Computed substitutions in a minibinder against an actinomycete DUF35 domain-containing protein

The target is a DUF35 domain-containing protein from Actinomycetes, and its sequence is: MTSTSAEPDLYSIDDVGVPTLFGARDTAGNISFPYQTYGSVFNGDHGAFLTRTPLCGVGTVTAATTVFHRSNDGTPTPVRVASIALEEGPLIRAVLADGSAARPGDTVTATTVEIRRDGNTVRELRFALADSKEDA
The binder is an 89-residue minibinder, and its starting sequence is: GRVVILIVKVRKDGSVEILDENGKPVKLESALFEHVAEFARKHKELLEREPFISPEILKVQFKIDGVLYILRLLENGEDAIFRLEVGEN

In silico complex, binder last:
């Protein structure tokens, strides 16, 4: 059994479980997320003029809220969702890791959690506080 | 530029119907129709699988034969509703 990306078109997972997000770069150098070739957010580039660029998954929370309904895939549950300004530029919306106290202004990094989906184990993307220190 | 509202129905077999705001089939040039249809298919598939990992990119721009189009997703429910703006000179 393997832990694979739950969305391999959006991010890959390395040998130690660290995700890399796939962004789109247009010819003016603007970066957006996710990688797709149907159109740039910033200009008229599409197709071969949008290239796939890795994003490291480090960003700053700009807003966070609790959503009590998980549309499309199951029973309603509370989840924390954040708007995150990635350091490469894209503003994305993503799920915060369970128990995360991340708030607007905090630095977060991409991580994954294991989920069972249709009898398989996949890794879903989460964002968590960049440095969770414990004082002994 | 001109602005139209598109109601896009993506069926399970992947076929796409694009209607105007009155529910009538829209007249789009073939290349534009396919571009909108492909955008709708991919985003519907993504949102059904990962609704919370939603890109903040709900607006894209593309040029077809020198004409700039701006496509913005307004709603993504049973049908997807887009705002398509045609940017001209």
């Amino acid at each position: 059994m393997t832990s694979t990306s739950a969305e391999p078109d959006l991010y890959s997972i390395d040998d130690v479980g660290v995700p890399t997000l796939f962004g789109a770069r247009d010819t003016a150098g603007n970066i957006s997320f996710p990688y797709q070739t149907y159109g740039s957010v910033f200009n008229g580039d599409h197709g071969a003029f949008l290239t796939r660029t890795p994003l490291c998954g480090v960003g700053t929370v700009t807003a966070a809220t609790t959503v009590f309904h998980r549309s499309n895939d199951g029973t309603p549950t509370p989840v924390r969702v954040a708007s995150i300004a990635l350091e490469e530029g894209p503003l994305i919306r993503a799920v915060l890791a369970d128990g995360s106290a991340a708030r607007p202004g905090d630095t977060v990094t991409a991580t994954t959690v294991e989920i069972r989906r249709d009898g398989n184990t996949v890794r879903e993307l989460r964002f968590a506080l960049a440095d969770s220190k414990e004082d002994a | 530029g001109r602005v139209v509202i598109l109601i896009v129905k993506v069926r399970k077999d992947g076929s796409v119907e694009i209607l105007d705001e009155n529910g009538k089939p829209v007249k789009l040039e073939s290349a534009l129709f396919e571009h909108v249809a492909e955008f709708a298919r991919k985003h519907k598939e993504l949102l059904e699988r990962e609704p919370f990992i939603s890109p903040e990119i709900l607006k894209v721009q593309f040029k077809i034969d020198g004409v700039l189009y701006i496509l913005r997703l307004l709603e993504n429910g049973e049908d997807a509703i887009f705002r398509l703006e045609v940017g001209e000179n």

All structures and outcomes here are computed, not measured: each effect is a structure prediction model's judgment of the interface, and no experiment has confirmed any of them. The reference is the best design so far, at first the starting design, and every mutant was built on it.

The first mutant carried one substitution, P51R, in a loop of the binder. Its affinity probably rose above the reference. Pro51 had made no steady contact with the target, whereas Arg51 formed a salt bridge with the target's Glu7. The likely reason is charge: a positive side chain suits a spot beside a negative one. P51R was kept, and this mutant became the reference.

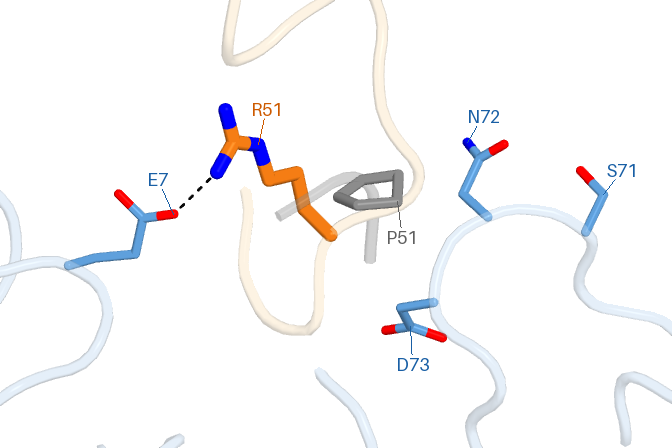
Close-up of P51R, with the old side chain in gray, the new one in orange and the target's Glu7, Ser71, Asn72 and Asp73 in blue. These views use one predicted model apiece and draw its polar contacts as dashes; some don't hold up in repeat predictions, and the text doesn't count them.

The next mutant combined F39Y/I53R/L68R, in helix 1, strand 3 and strand 5. In simulations of the complex, it bound far less favorably than the reference. The binder's Ile53 had nestled against the target's Phe33, Ile92 and Ala94; Arg53 lost all three and kept only a backbone pairing with the target's Arg93. Tyr39 still touched the target's Tyr38, and residue 68 stayed at the margin, near Asn43. A charged side chain probably sat poorly among those greasy neighbors, but the three substitutions cannot be separated. None was kept.

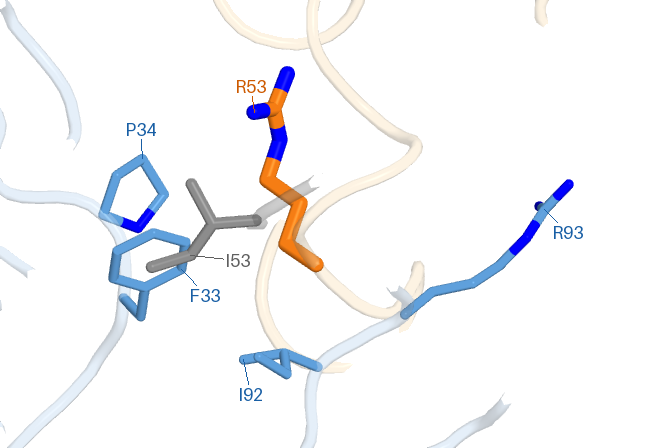
Close-up of I53R, with the old binder laid onto the new pose and the target's Phe33, Pro34, Ile92 and Arg93 drawn.

N76D followed, in strand 5 of the binder. It was likely an improvement. Neither Asn76 nor Asp76 made steady contact with the target. Elsewhere, the binder's Leu46 now met the target's Leu10 and its Ile53 met Leu125, while the Arg51 salt bridge with Glu7 disappeared. These mixed shifts do not explain the gain. N76D was kept, giving a new reference.

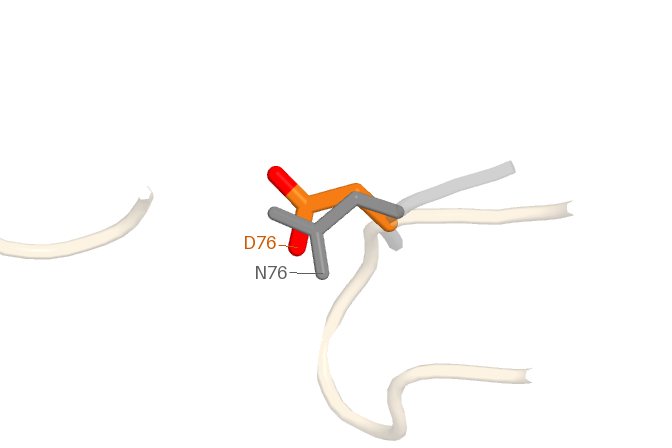
Close-up of N76D, where no target residue is close enough to be drawn.

P55E changed strand 3 of the binder. Predicted affinity annotation (P55E): decline from the reference. Pro55 had lain against the target's Phe33 and Pro34; Glu55 kept only Phe33. Nearby, the binder's Glu56 lost a hydrogen bond to Ser83 and its backbone pairing with Leu91. A charged side chain was probably a poor replacement for a nonpolar one beside proline and phenylalanine. The reference stayed as it was.

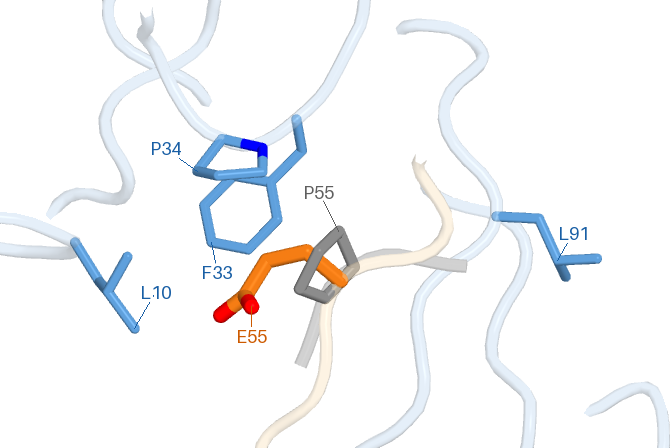
Close-up of P55E, with the target's Leu10, Phe33, Pro34 and Leu91 drawn.

E38M/F62Q paired a substitution in helix 1 with one in strand 4. Following E38M/F62Q, the binder was predicted to bind the target much more weakly. In the reference, Glu38 lay against the target's Tyr38, and Phe62 against its His46. The model did not settle on a reliable placement for the mutant, so its new contacts cannot be read. Losing the aromatic ring beside His46 may have hurt, but the pair cannot be split. Neither substitution was kept.

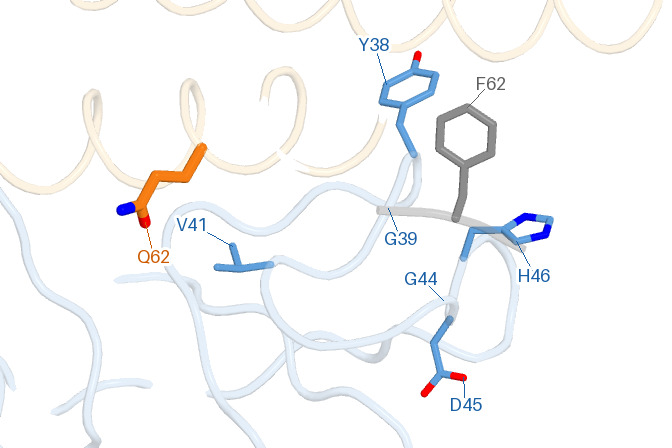
Close-up of F62Q, with the mutant laid onto the earlier design's pose and the target's Tyr38, Gly39, Val41, Gly44, Asp45 and His46 drawn.

F52L/P55Y/V60N touched a loop, strand 3 and strand 4. Swapping in all three left a much weaker binder, by prediction. Phe52 had been a broad anchor, reaching the target's Ala6, Glu7, Tyr11, Val95, Glu124 and Leu125 and pairing with Val95 through its backbone. Pro55 had covered Phe33 and Pro34, and Val60 had rested on Gly39. Again no trustworthy pose emerged, so the contacts cannot say which substitution did the harm. All three were dropped.

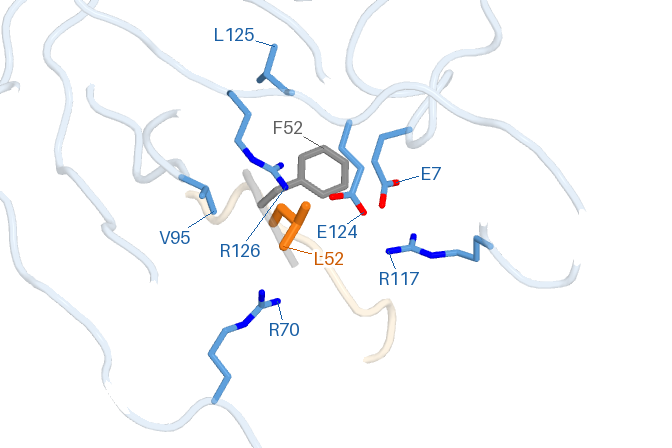
Close-up of F52L, with the target's Glu7, Arg70, Val95, Arg117, Glu124, Leu125 and Arg126 drawn.

I57M sat in a loop of the binder. The mutant's affinity probably sank below the reference. Ile57 had touched the target's Val41; Met57 left it for Pro34 and Gln36. The binder's Val60 gained Ser40, while Pro55 lost Phe33. Both side chains are nonpolar, so polarity is not the issue; the longer, unbranched methionine may simply have fitted less well. The reference was unchanged.

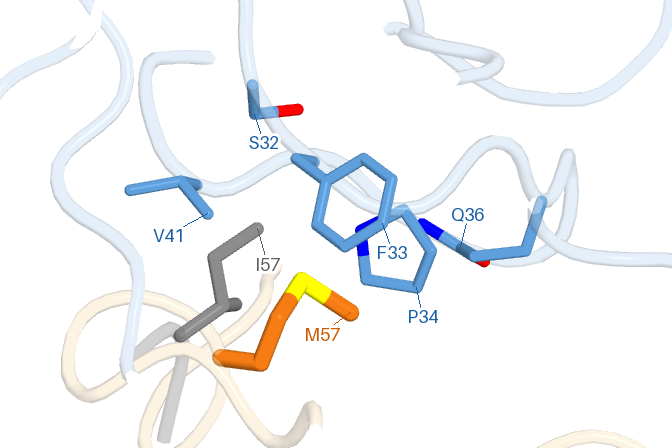
Close-up of I57M, with the target's Ser32, Phe33, Pro34, Gln36 and Val41 drawn.

Q61E was a single substitution in strand 4. In simulations of the complex, this mutant bound far less favorably than the reference. Gln61 had paired backbone to backbone with the target's Ser40, while its side chain hydrogen-bonded to the backbone of Val41 and Phe42. With Glu61 the model found no dependable pose. The two side chains are close in size, so the added negative charge is the probable culprit. Gln61 was retained.

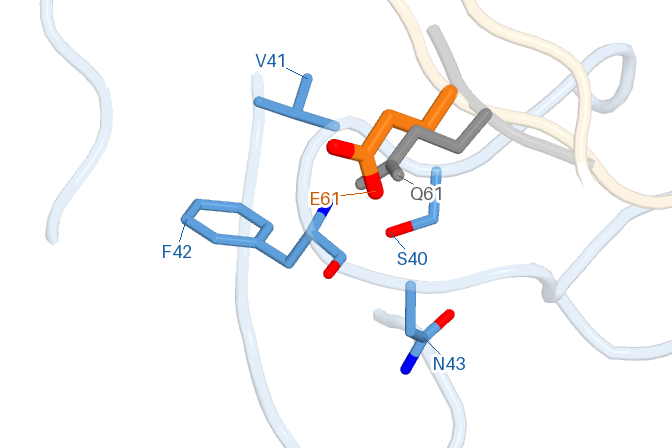
Close-up of Q61E, with the mutant laid onto the earlier design's pose and the target's Ser40, Val41, Phe42 and Asn43 drawn.

Q61L/L68A returned to strand 4 and added a substitution in strand 5. It was likely a severe setback. Leu61 kept the backbone pairing with the target's Ser40 and leaned on Asn43, but its side chain could not replace the hydrogen bonds to the backbone of Val41 and Phe42. Leu68 had only grazed Gly44, and Ala68 made no steady contact. Loss of the polar group at position 61 is the likelier cause, though the pair was not separated. Neither was kept.

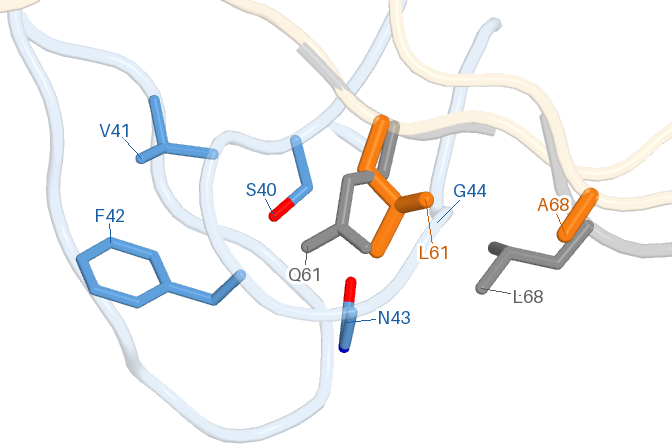
Close-up of Q61L/L68A, with the target's Ser40, Val41, Phe42, Asn43 and Gly44 drawn.

F52Y altered the loop residue Phe52 on its own. Predicted affinity annotation (F52Y): no clear departure from the reference. Tyr52 gave up contacts with the target's Ala6, Glu7 and Tyr11, but held Val95, Glu124 and Leu125 and the backbone pairing with Val95. Keeping an aromatic ring probably preserved most of what mattered. With no gain to claim, Phe52 stayed.

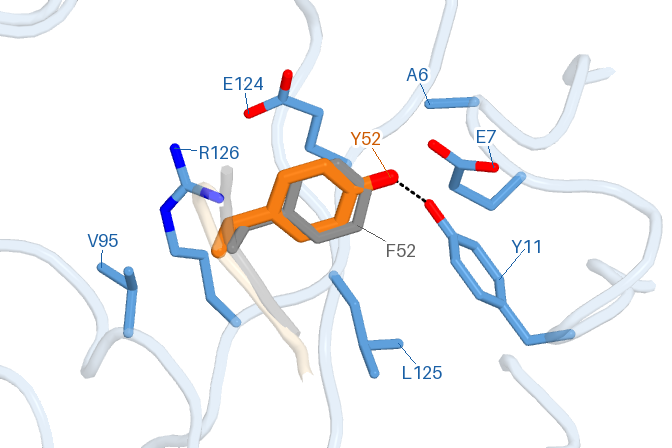
Close-up of F52Y, with the target's Ala6, Glu7, Tyr11, Val95, Glu124, Leu125 and Arg126 drawn.

F39M was made in helix 1. Following F39M, the binder was predicted to bind the target much more weakly. Met39 still touched the target's Tyr38, as Phe39 had. Farther away, the binder's Phe52 lost both its backbone pairing and its side-chain contact with Val95, and Ile53 lost Phe33; a few new contacts, such as Leu46 with Pro34, did not compensate. Methionine lacks the aromatic ring that phenylalanine offered Tyr38, which may be why the arrangement slipped. Phe39 was retained.

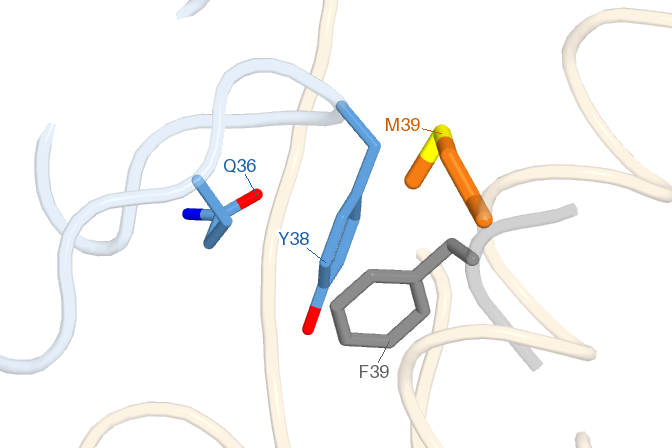
Close-up of F39M, with the target's Gln36 and Tyr38 drawn.

S54R/L58R placed two arginines, one in strand 3 and one in a loop. Swapping them in left a stronger binder, by prediction. Arg54 kept Ser54's backbone pairing with the target's Arg93 and also lay against that residue's side chain, despite the like charges. Position 58 made no steady contact before or after. Meanwhile Ile53 lost Leu125, and Glu56 lost its hydrogen bond to Ser83. The contacts do not account for the gain, nor show which arginine mattered. Both were kept in the new reference.

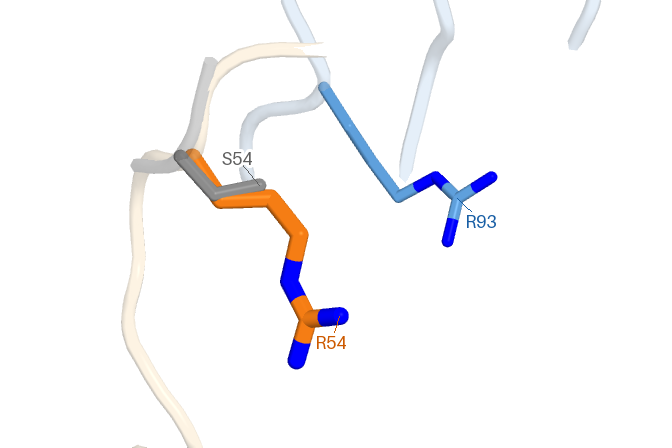
Close-up of S54R, with the target's Arg93 drawn.

E50S/R54Q/K63Q spanned a loop, strand 3 and strand 4. The mutant's affinity probably rose above the reference. Ser50 rested on the target's Glu7, where Glu50 had only brushed Arg70 and Ser71. Gln54 kept the backbone pairing with Arg93 but removed the like charge beside it, and Gln63 kept Lys63's contacts with Gly44 and His46. Glu56 regained its hydrogen bond to Ser83, and Ile57 reached Leu91. Relieving the clash of charges at Arg93 may have helped, but credit cannot be divided. All three were kept, making another reference.

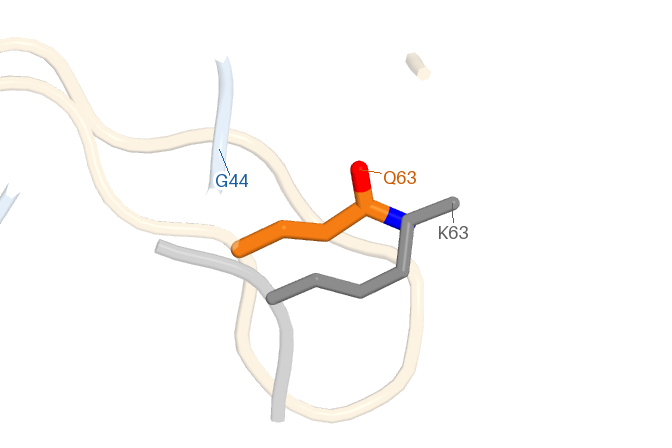
Close-up of K63Q, with the target's Gly44 drawn.

L46A/L68Q paired helix 1 with strand 5. In simulations of the complex, the mutant bound far less favorably than the reference. Leu46 had met the target's Leu10; Ala46 reached nothing steadily. Gln68 stayed at the fringe, near Asn43 and Gly44. Ile57 exchanged Leu91 for Phe33, and Gln61 lost a side-chain hydrogen bond to the backbone of Asn43. Shrinking the nonpolar side chain at 46 probably cost contact, though L68Q was not tested apart. Neither was kept.

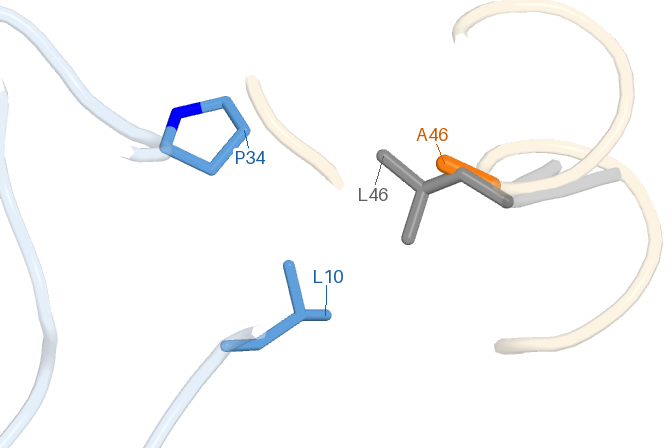
Close-up of L46A, with the target's Leu10 and Pro34 drawn.

V60T sat in strand 4. It was likely a setback. Val60 had rested on the target's Gly39; Thr60 instead formed a side-chain hydrogen bond to that glycine's backbone. Gln61 also gained hydrogen bonds to the backbone of Val41 and Phe42, yet Ile57 lost Val41 and Leu91, and Lys42 lost Tyr38. The lost nonpolar contacts may have outweighed the new polar ones. Val60 was retained.

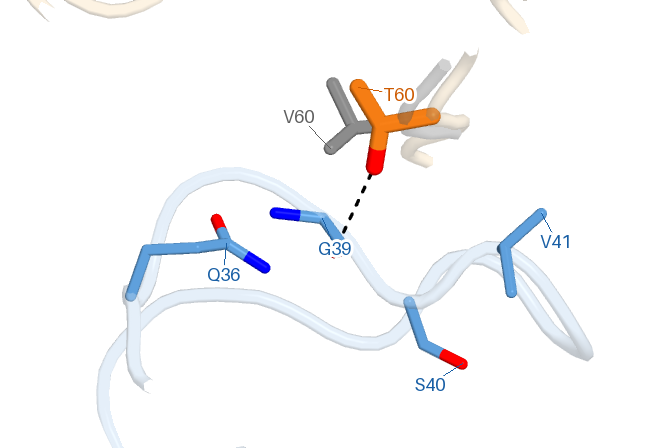
Close-up of V60T, with the target's Gln36, Gly39, Ser40 and Val41 drawn.

Q63K restored the starting lysine in strand 4. Predicted affinity annotation (Q63K): no clear departure from the reference. Lys63 kept the backbone pairing and contact with the target's Gly44, but its backbone hydrogen bond to His46 was gone. Since the backbone pairing survives either way, the side chain probably matters little here, and K63Q probably added little to the earlier gain. Gln63 stayed.

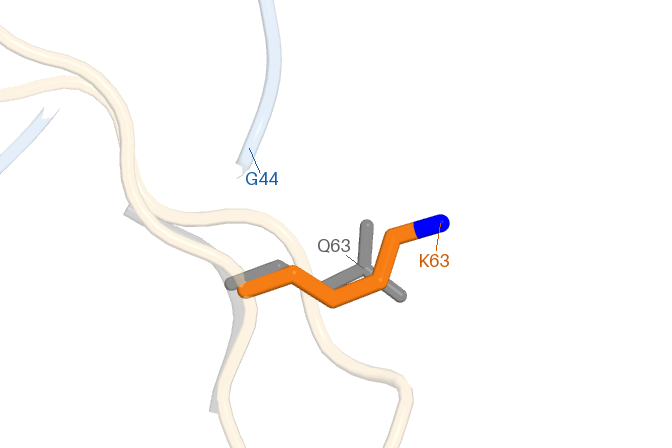
Close-up of Q63K, with the target's Gly44 drawn.

E38T changed helix 1. Following E38T, the binder was predicted to bind the target about as strongly as before. Thr38 still touched the target's Tyr38 but lost Glu38's hydrogen bond to it. Lys42 also lost Tyr38, and Arg49 lost its packing on Glu7. The hydrogen bond was probably not essential. Glu38 stayed.

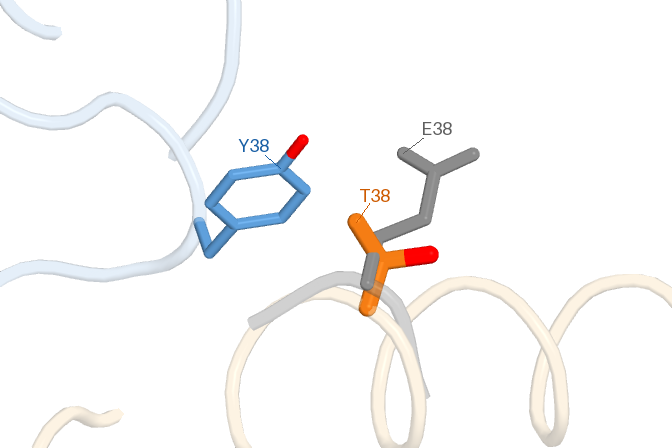
Close-up of E38T, with the target's Tyr38 drawn.

The overall best was therefore the E50S/R54Q/K63Q mutant, which also carried P51R, N76D and L58R. It was predicted to be far better than the starting design, with a confident modelled interface, and its sequence is: GRVVILIVKVRKDGSVEILDENGKPVKLESALFEHVAEFARKHKELLERSRFIQPEIRKVQFQIDGVLYILRLLEDGEDAIFRLEVGEN

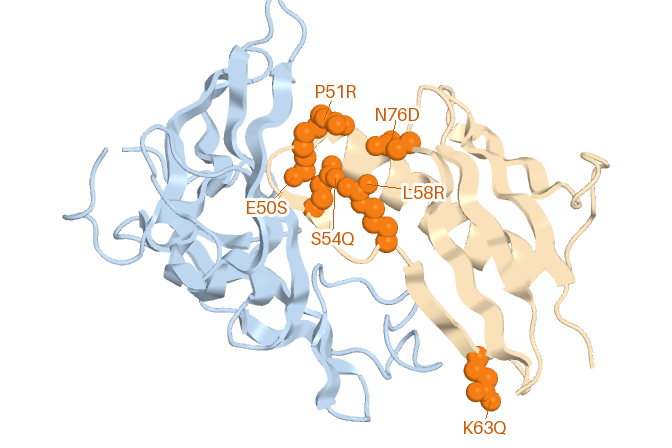
The whole final complex, with the target in pale blue, the binder in pale orange and the side chains that differ from the start as orange spheres.

Taken together, the predictions favor a binder that gives this target a nonpolar, partly aromatic surface framed by strand pairing. Position 39 wants phenylalanine against the target's Tyr38; methionine failed alone, and tyrosine was tried only in a losing combination. Position 52 wants an aromatic ring near Val95 and Leu125, with phenylalanine and tyrosine about equal. Positions 55, 57 and 60 favor the original proline, isoleucine and valine, since glutamate, methionine and threonine each did worse alone. Isoleucine at 53, leucine at 46 and phenylalanine at 62 also look worth keeping, though their replacements were tested only in company.

Position 61 calls for glutamine, whose side chain bonds to the target's backbone: glutamate failed alone, and leucine failed alongside another change. Positions 38 and 63 are more tolerant, accepting threonine for glutamate and lysine for glutamine. Arginine at 51 and aspartate at 76 each helped alone, the first plausibly through the target's Glu7, the second for no visible reason. The gains that came with changes at 50, 54 and 58 remain shared. What the predictions advise against is charge at positions 55 and 61, probably also at 53, and loss of the ring at 39.